# Mutations in an antibody Fv designed against a viral tail protein

The target was a tail protein from a viral metagenome.

Target sequence: MVDALLKPIQKARIHNIAVSSGADFLATDLSPSKPPTLFRVMISVDTATRFSAYLIFNGADVVISHFNQGIDLVANCLYIFDILVGSLDTINFIVDDDVTINDFTVQEITAGTQ

Starting Fv, numbered sequentially along each chain: VH: DVQLQESGPGLVKPSQSLSLTCSVTGYSITSFNFQNWIRQFPGNKLEWMGYIISSGRTVYNPSLKNRVSITRDTSKNQFFLKLNSVTAEDTARYYCTRQKRDIYYWGQGTLVTVSA VL: DIVMTQSQKFMSTSVGDRVSITCKASQNIESFLAWYQQKPGQSPKLLIYSASTRATGVPDRFTGSGSGTDFTLTINNMKSEDLADYFCQQDYNFPFTFGAGTKLELK

Computed backbone of the complex, before any changes:
């Protein structure tokens, strides 16, 4: 069964919300439920912008991960990105421009193995 | 119009703390973007010290993170730099800056001399 | 830390000339590169962001090019008001870092 191979856990959703440049998307950074895991990020914005994540390692060290190789997202197009987040790490998201997020979701993807 | 203005003591004794204020007009520091502190040493070398973003998250230059803190007072539209345990090597012109992708604003900078 | 190297500390030029200032990153920074102009007694002023995009109000004679590790600021039709220090800066990852600067002088 295809459903038994993927067990996504929805970690966040934003729909039709304006965000400011450089503001964290989420009030609370996301943590993986199980170590380490793939986060699947889906996003569509109403205005072209660069989209990035802050990865916070072990609660302290911050690294920026730039999606789409630093190239602006095209307005009103849906993008899907995958990023690994370690068990002691957290993630949050930003854009470089004031935009409306048409839709944004984060799913934790685990293989259907036990 | 957007304006940033640094203020604070121009002379600080070694081993004490350096405290600076950035007063902001023309935008709200809670609305977005990176409020940075950048210093320029004698000889013109520039060093990014850290920033605070609209959510209050801070990121510091690792070379300074044991000594530096950046805070804000959103009701006064101000953000602050504190640098502990200063030495003569901390003598520099200190700038506060606002960074938005295509618009960067710098304060005029304030000279801080660390001397006995 | 990502090291930004501007190999020429000084450059002499004449009004009307084309000047190219280079900046090299110690690792791939994609296009996360800004250029600043600083005149004596003034704060740095943004010229170029995202490697090649002119900031608002910057004359067309300033162009930025490059990606990855090698970047160039070009001033076409050099003018006397272009006498300044020029710095590159990466905003790819923390800590953000600057080049040591290139001072542009008239002959």
């Amino acid at each position: 069964m295809v459903d038994a191979l993927l067990k996504p856990i929805q970690k966040a959703r934003i729909h039709n919300i304006a965000v400011s440049s450089g503001a964290d998307f989420l009030a609370t950074d996301l943590s993986p439920s199980k170590p380490p895991t793939l986060f699947r990020v889906m996003i569509s914005v109403d205005t072209a912008t660069r989209f990035s994540a802050y990865l916070i390692f072990n609660g302290a060290d911050v690294v920026i991960s730039h999606f789409n190789q630093g190239i602006d997202l095209v307005a009103n197009c849906l993008y899907i990105f995958d990023i690994l987040v370690g068990s002691l790490d957290t993630i949050n998201f930003i854009v470089d421009d004031d935009v409306t997020i048409n839709d944004f979701t984060v799913q934790e993807i685990t293989a259907g193995t036990q | 119009d957007v304006q940033l203005q640094e203020s604070g003591p121009g002379l600080v004794k070694p081993s004490q703390s350096l405290s600076l204020t950035c007063s902001v007009t023309g935008y709200s520091i809670t609305s977005f973007n990176f409020q940075n502190w950048i210093r320029q040493f004698p000889g013109n070398k520039l060093e990014w010290m850290g920033y605070i973003i609209s959510s209050g998250r801070t990121v510091y230059n690792p070379s300074l993170k044991n000594r530096v803190s950046i805070t804000r007072d959103t009701s006064k539209n101000q953000f602050f730099l504190k640098l502990n345990s200063v030495t003569a090597e901390d003598t520099a012109r200190y700038y506060c800056t606002r960074q938005k992708r295509d618009i960067y604003y710098w304060g005029q900078g304030t000279l801080v001399t660390v001397s006995a | 830390d990502i090291v930004m190297t501007q190999s020429q500390k000084f450059m002499s030029t004449s009004v009307g000339d084309r000047v190219s200032i280079t900046c090299k990153a110690s690792q791939n920074i994609e296009s996360f590169l800004a250029w600043y102009q600083q005149k004596p007694g003034q704060s740095p002023k943004l010229l170029i962001y995202s490697a090649s995009t002119r900031a608002t109000g910057v004359p067309d004679r300033f162009t930025g090019s490059g990606s990855g590790t090698d970047f160039t600021l070009t001033i076409n039709n050099m003018k006397s008001e272009d006498l300044a220090d020029y710095f590159c800066q990466q905003d790819y990852n923390f800590p953000f870092t600057f080049g040591a600067g290139t001072k542009l002088e008239l002959k």

All structures and outcomes described here were predicted by a model, and none was measured experimentally.

## Trial 1: asparagine in place of heavy-chain Ser54

Heavy-chain Ser54, in CDR-H2, only grazed target Ala23. The mutation was predicted to be neutral, so the starting design remained the reference, the best design so far. Asn54 hydrogen-bonded to the backbone of target Ser21, and heavy-chain Asp102 gained a salt bridge with target Arg50. These polar contacts may only have repaid the cost of displacing water.

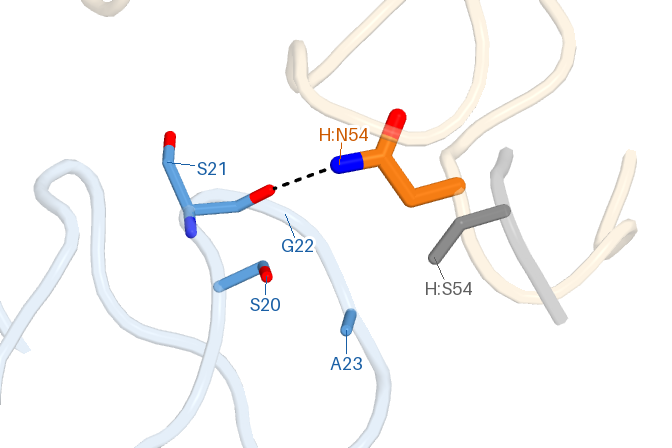
Asparagine (orange) in place of heavy-chain Ser54 (gray), with target Ser20, Ser21, Gly22 and Ala23 (blue). Each close-up shows one of several predicted models, with close polar atoms joined by dashes; the description keeps to bonds found in a majority of the models.

## Trial 2: threonine and valine in place of light-chain Phe32 and Phe94

Phe32, in CDR-L1, lay against target Arg50, His66 and Gly70, while Phe94, in CDR-L3, covered target Tyr54, Val62 and Ile64. The variant scored far below the reference and could not be placed reliably on the target. Lost aromatic packing was a plausible cause, although neither mutation was isolated.

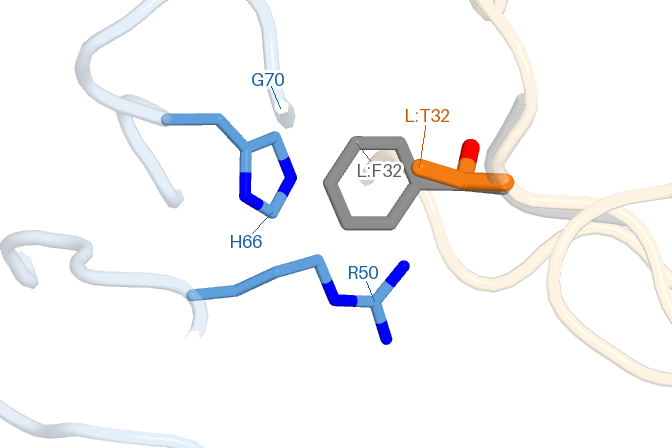
Threonine in place of light-chain Phe32, overlaid on the reference pose with target Arg50, His66 and Gly70.

## Trial 3: leucine and aspartate in place of heavy-chain Tyr51 and Arg101

Tyr51, in CDR-H2, hydrogen-bonded to target Tyr54. Arg101, in CDR-H3, formed salt bridges with target Asp72 and Asp97 beside the like-charged Arg50. The predicted effect was strongly negative, and no dependable binding mode emerged. The target's aspartates may have repelled the new carboxylate, and leucine offered no hydrogen-bonding group.

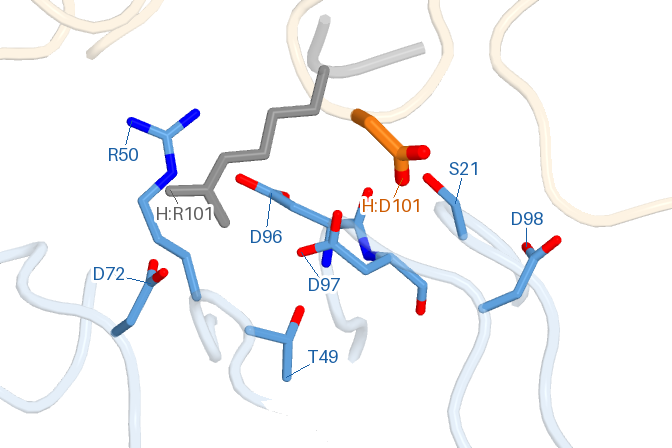
Aspartate in place of heavy-chain Arg101, overlaid on the reference pose with target Arg50, Asp72 and Asp97.

## Trial 4: valine in place of heavy-chain Phe32, proline in place of light-chain Tyr92

Heavy-chain Phe32 brushed target Asp98, while light-chain Tyr92 held target His66 through packing and a backbone hydrogen bond. The pair was predicted to be highly deleterious, and the Fv's position became uncertain. Proline, which restricts the backbone and lacks an amide hydrogen, may have distorted CDR-L3.

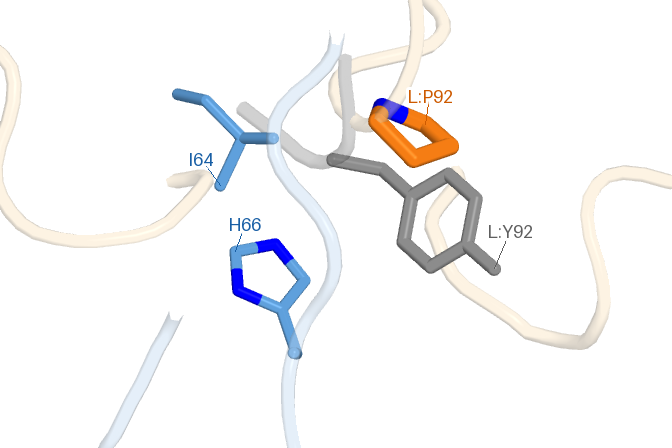
Proline in place of light-chain Tyr92, with target Ile64 and His66.

## Trial 5: glycine and aspartate in place of heavy-chain Ser31 and Phe34, threonine and proline in place of light-chain Phe32 and Asn93

In CDR-H1, Ser31 grazed target Ser20 and Phe34 met target Gly22. Light-chain Phe32 covered target Arg50, His66 and Gly70, while Asn93 touched target Val63 and hydrogen-bonded to the Ile64 backbone. This combination scored far below the reference. Without a reliable pose, lost packing and altered loop shapes were only tentative explanations.

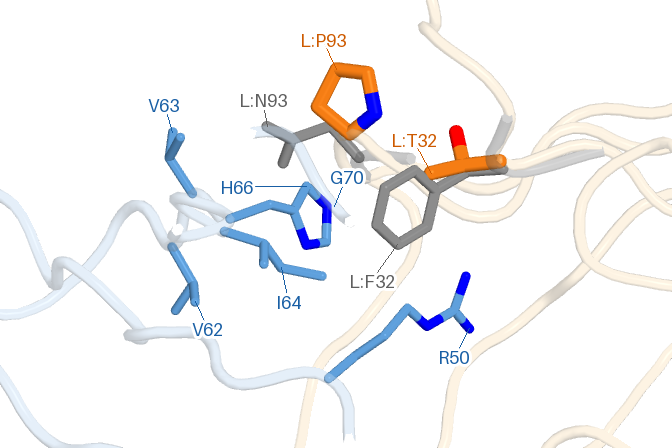
Threonine and proline in place of light-chain Phe32 and Asn93, overlaid on the reference pose with target Arg50, Ile64 and His66.

## Trial 6: isoleucine in place of heavy-chain Val59, tyrosine in place of light-chain Glu30

Val59, in CDR-H2, contacted target Val62, and Glu30, in CDR-L1, contacted target Gln69. The mutations were predicted to stabilize the complex, and both entered the reference. The new residues kept the same partners. Heavy-chain Ile53 gained packing against target Tyr54, while light-chain Asn93 lost target Val63. Greater nonpolar burial probably helped, through either mutation or both.

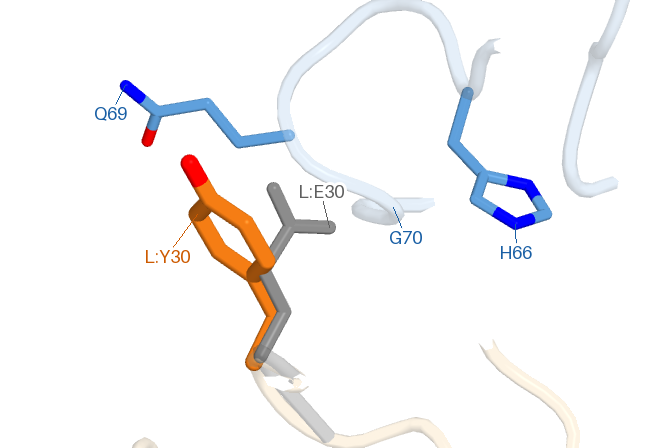
Tyrosine in place of light-chain Glu30, with target His66, Gln69 and Gly70.

## Trial 7: asparagine in place of heavy-chain Ile53

Ile53, in CDR-H2, rested against target Gly22 and Tyr54. The mutation was predicted to be beneficial and was carried forward. Asn53 hydrogen-bonded to target Asp24, Tyr54 and the Gly22 backbone. Heavy-chain Ser55 shifted its hydrogen bond to the backbone of target Asp24, and heavy-chain Phe34 reached target Ile94. An amide, able to donate and accept hydrogen bonds, apparently satisfied polar groups that isoleucine could only cover.

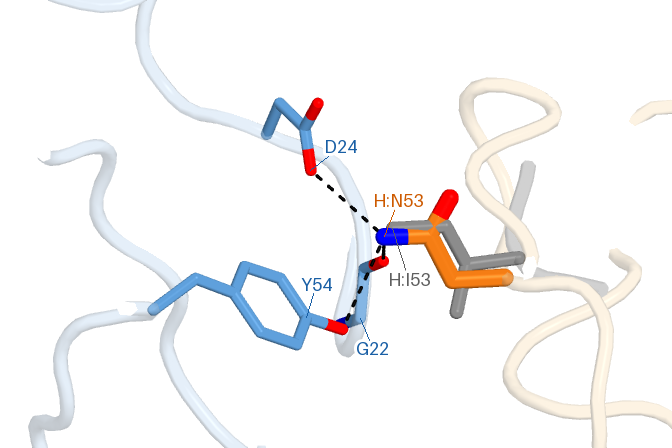
Asparagine in place of heavy-chain Ile53, with target Gly22, Asp24 and Tyr54.

## Trial 8: threonine and glutamine in place of heavy-chain Phe34 and Ser54, asparagine and tryptophan in place of light-chain Phe32 and Asn93

Phe34 touched target Gly22 and Ile94, and Ser54 now hydrogen-bonded to the target backbone at Ser21 and Gly22. Phe32 lay on target Arg50, and Asn93 bonded to target Ile64. The variant scored level with the reference and was not retained.

Those hydrogen bonds disappeared, but light-chain Asn32 bonded to target Arg50 and the Gln69 backbone. Light-chain Trp93 met target Val63, and light-chain Asp91 formed a salt bridge with target Arg50. Gains and losses seemingly balanced.

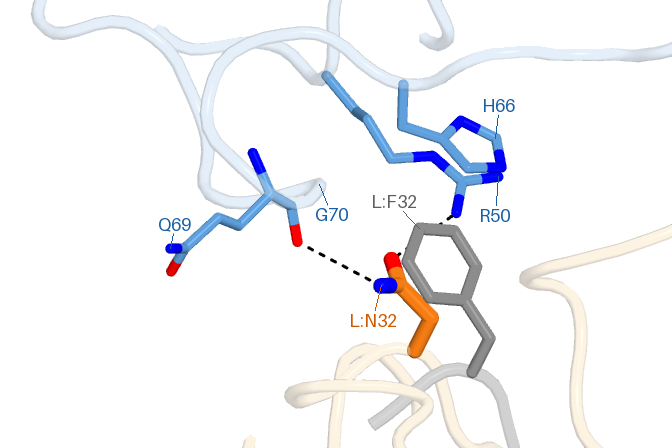
Asparagine in place of light-chain Phe32, with target Arg50, His66, Gln69 and Gly70.

## Trial 9: tyrosine in place of light-chain Phe94

Phe94 sat on target Tyr54, Val62, Val63 and Ile64. The predicted effect was negative. Tyr94 kept these partners except Val63, and heavy-chain Phe34 lost target Ile94. The added hydroxyl may have fitted poorly against this largely nonpolar patch.

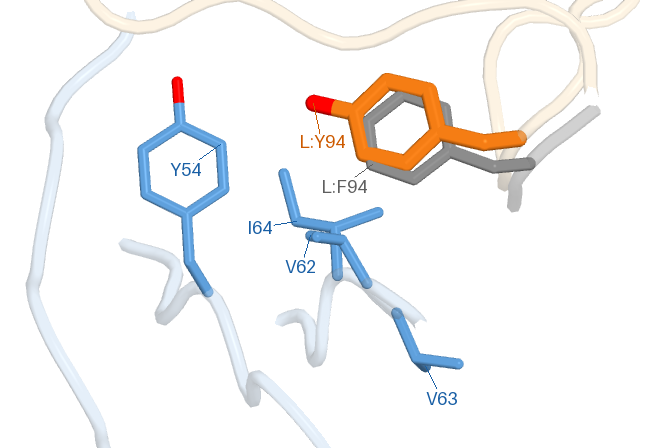
Tyrosine in place of light-chain Phe94, with target Tyr54, Val62, Val63 and Ile64.

## Trial 10: tyrosine in place of heavy-chain Arg101, asparagine in place of light-chain Phe32

Arg101 paired with target Asp72 and Asp97, and Phe32 covered target Arg50, His66 and Gly70. Together the mutations were predicted to destabilize the complex. Tyr101 merely leaned on target Asp97, while Asn32 bonded as in the neutral trial 8. The lost salt bridges were therefore the likelier cause.

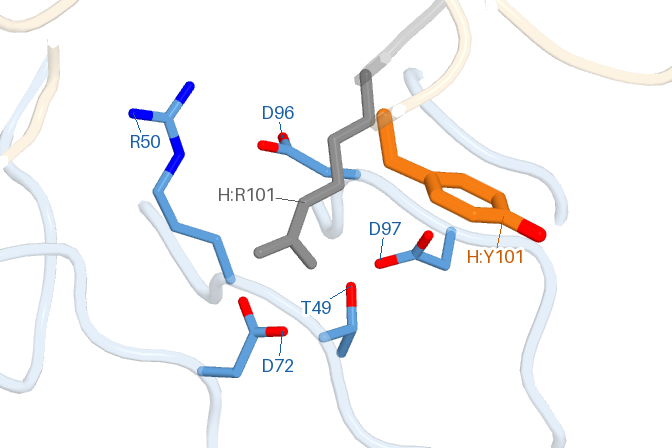
Tyrosine in place of heavy-chain Arg101, with target Arg50, Asp72 and Asp97.

## Trial 11: histidine and isoleucine in place of heavy-chain Asn53 and Arg57, asparagine and serine in place of light-chain Phe32 and Asn93

Asn53 bonded to target Gly22, Asp24 and Tyr54, and Arg57, also in CDR-H2, formed salt bridges with target Asp24 and Asp29. Phe32 and Asn93 contacted target Arg50 and Ile64, respectively. The set was predicted to be strongly deleterious.

His53 made no bond to target Tyr54, Ile57 touched only target Ile56, and Ser93 had no lasting contact, although Asn32 bonded to target Arg50. Losing charge pairing probably compounded the other losses.

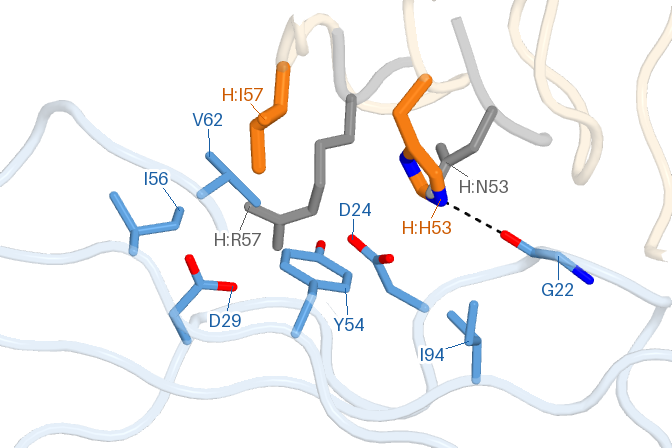
Histidine and isoleucine in place of heavy-chain Asn53 and Arg57, with target Asp24, Asp29, Tyr54 and Ile56.

## Trial 12: isoleucine, leucine and glutamine in place of heavy-chain Asn53, Ser54 and Arg101, glutamate in place of light-chain Tyr92

Asn53 and Ser54 hydrogen-bonded to the target loop around Gly22, Arg101 paired with target Asp72 and Asp97, and Tyr92 lay against target His66. The variant scored far below the reference. Ile53 and Leu54 offered only packing, Gln101 skimmed target Asp96 and Asp97, and Glu92 kept just the backbone bond to target His66. The combined loss of polar contacts was the likely reason.

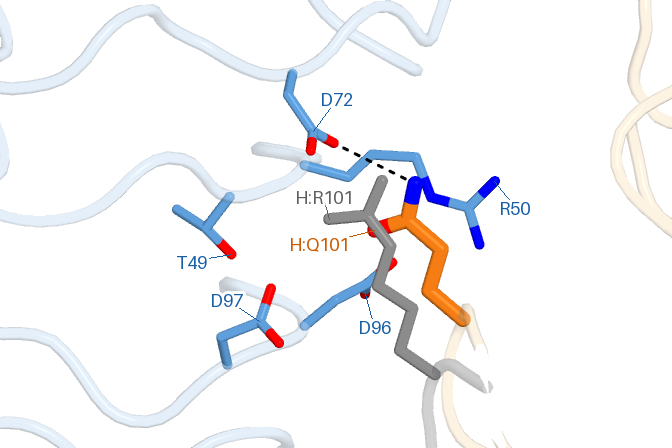
Glutamine in place of heavy-chain Arg101, with target Asp72, Asp96 and Asp97.

## Trial 13: aspartate, tryptophan and tyrosine in place of heavy-chain Asn33, Phe34 and Arg101, phenylalanine in place of light-chain Tyr30

Asn33 grazed target Ser21, Phe34 touched target Gly22 and Ile94, Arg101 bridged target Asp72 and Asp97, and Tyr30 met target Gln69. Overall, the predicted effect was negative. Asp33 hydrogen-bonded to target Ser21, while Trp34 and Phe30 kept target Gly22 and Gln69, respectively. Tyr101 again lacked the salt bridges, which plausibly outweighed any gain.

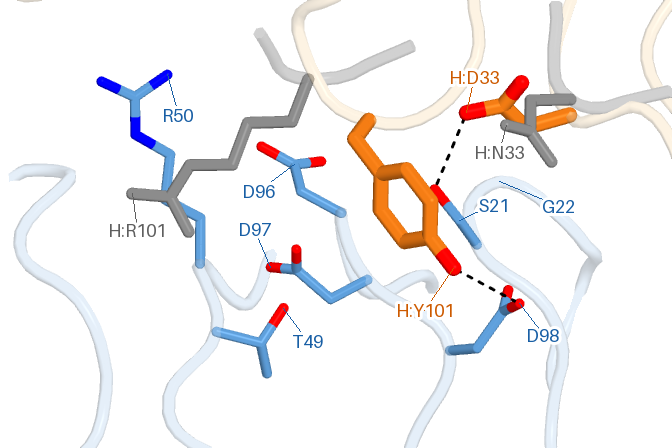
Tyrosine and aspartate in place of heavy-chain Arg101 and Asn33, with target Ser21, Asp96 and Asp97.

## Trial 14: threonine, glutamine and methionine in place of heavy-chain Asn53, Ser54 and Arg57, phenylalanine in place of light-chain Tyr30

These CDR-H2 residues made polar contacts with target Ser21, Gly22, Asp24, Asp29 and Tyr54, while Tyr30 touched target Gln69. The mutations were predicted to destabilize the complex greatly. Thr53 made little contact, and Met57 lay on target Tyr54 and Ile56 without charge pairing. Gln54 bonded to the backbone of target Asp24, apparently too little to replace the original network.

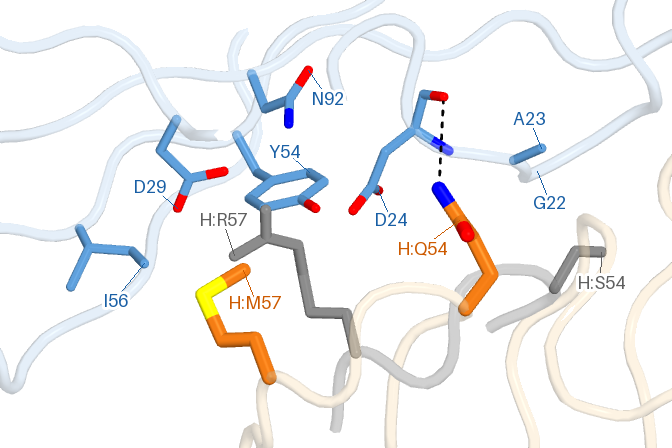
Methionine and glutamine in place of heavy-chain Arg57 and Ser54, with target Asp24, Asp29, Tyr54 and Ile56.

## Trial 15: asparagine in place of heavy-chain Ser54, and phenylalanine, valine and tyrosine in place of light-chain Ala55, Phe94 and Phe96

Ser54 bonded to target Ser21 and Gly22, and Phe94 covered target Tyr54 and Val62 through Ile64. Ala55 and Phe96 had no persistent target contact. The variant scored above the reference and replaced it.

Asn54 kept the hydrogen bonds and added packing against target Gly22, while heavy-chain Asn33 gained bonds to target Ser21 and the Asp96 backbone. Val94 touched only target Val62, Tyr96 brushed target Ile64, and Phe55 stayed unengaged. The heavy-chain contacts may explain the gain, but Asn54 alone had been neutral in the starting design, and no single mutation could be credited.

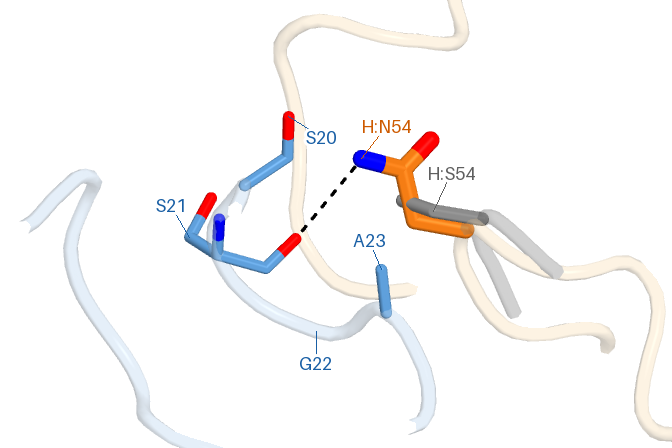
Asparagine in place of heavy-chain Ser54, with target Ser21, Gly22 and Ala23.

## Trial 16: aspartate in place of heavy-chain Ser55, arginine in place of light-chain Asp91

Ser55 bonded to the backbone of target Asp24, and Asp91 lightly touched target His66. The pair was predicted to be highly deleterious. Asp55 kept its bond but brought negative charge beside target Asp24, and heavy-chain Asn33, Asn53 and Asn54 lost hydrogen bonds. Arg91 bonded through its backbone to target Arg50. Repulsion at Asp24 was a likely cause, although the light-chain charge reversal may have contributed.

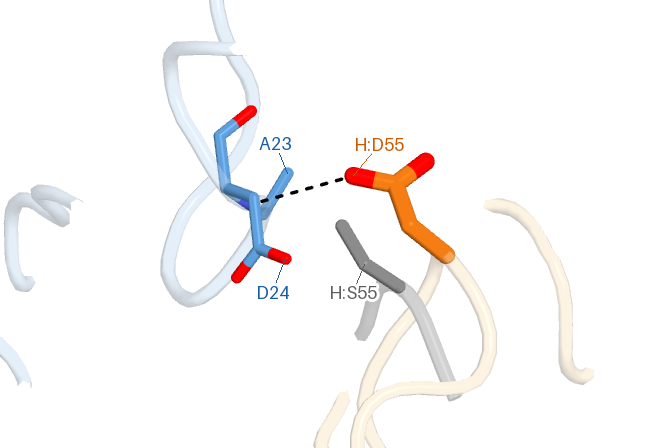
Aspartate in place of heavy-chain Ser55, with target Ala23 and Asp24.

## Trial 17: alanine in place of heavy-chain Asn53

Asn53 hydrogen-bonded to target Gly22, Asp24 and Tyr54. With alanine, the design scored below the reference. Ala53 scarcely reached the target, and heavy-chain Asn33, Asn54 and Ser55 also lost hydrogen bonds, suggesting that the amide had helped position its neighbors.

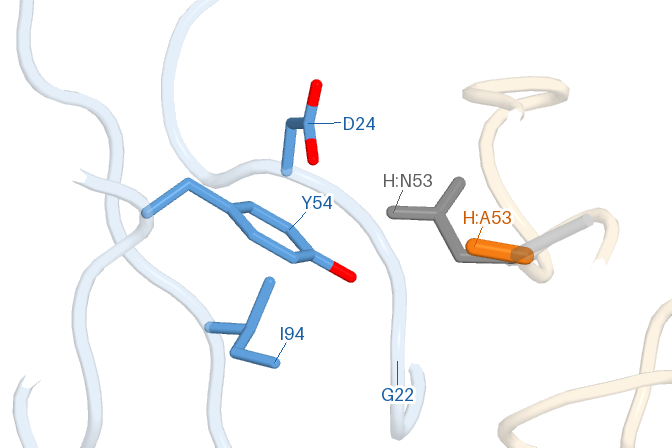
Alanine in place of heavy-chain Asn53, with target Gly22, Asp24 and Tyr54.

## The mutations carried forward

The best design came from trial 15, included the mutations of trials 6 and 7, and scored far above the starting Fv, with a confidently predicted interface.

Final Fv: VH: DVQLQESGPGLVKPSQSLSLTCSVTGYSITSFNFQNWIRQFPGNKLEWMGYINNSGRTIYNPSLKNRVSITRDTSKNQFFLKLNSVTAEDTARYYCTRQKRDIYYWGQGTLVTVSA VL: DIVMTQSQKFMSTSVGDRVSITCKASQNIYSFLAWYQQKPGQSPKLLIYSASTRFTGVPDRFTGSGSGTDFTLTINNMKSEDLADYFCQQDYNVPYTFGAGTKLELK

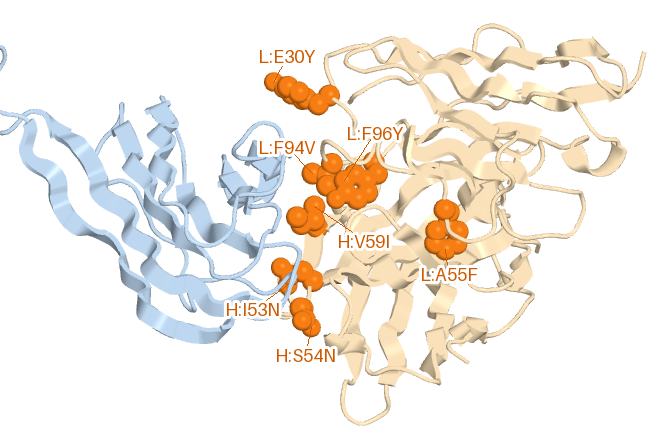
The final complex, with the target in pale blue, the Fv in pale orange and side chains differing from the start as orange spheres.

The predictions favored compact, uncharged hydrogen-bonding residues against the target loop from Ser21 to Asp24. Heavy-chain Asn53 had the clearest support, outperforming isoleucine and alanine in single mutations, and was accompanied by heavy-chain Asn33, Asn54 and Ser55. They also favored arginine at heavy-chain 57, facing target Asp24 and Asp29, and at heavy-chain 101, facing target Asp72 and Asp97. Every variant lacking either arginine scored lower, although neither was mutated alone.

Around target Tyr54 and Val62, the preferred design used the hydroxyl of heavy-chain Tyr51 and nonpolar side chains at heavy-chain 59 and light-chain 94. Light-chain aromatics at 30, 32 and 92 covered target Gln69, Arg50 and His66, and light-chain Asn93 bonded to target Ile64, though positions 32 and 93 tolerated change in one combination. The predictions argued against removing the arginines or the Asn53 amide, and against tyrosine at light-chain 94. Less directly, they disfavored an acid beside target Asp24, threonine at light-chain 32, and proline at light-chain 92 or 93.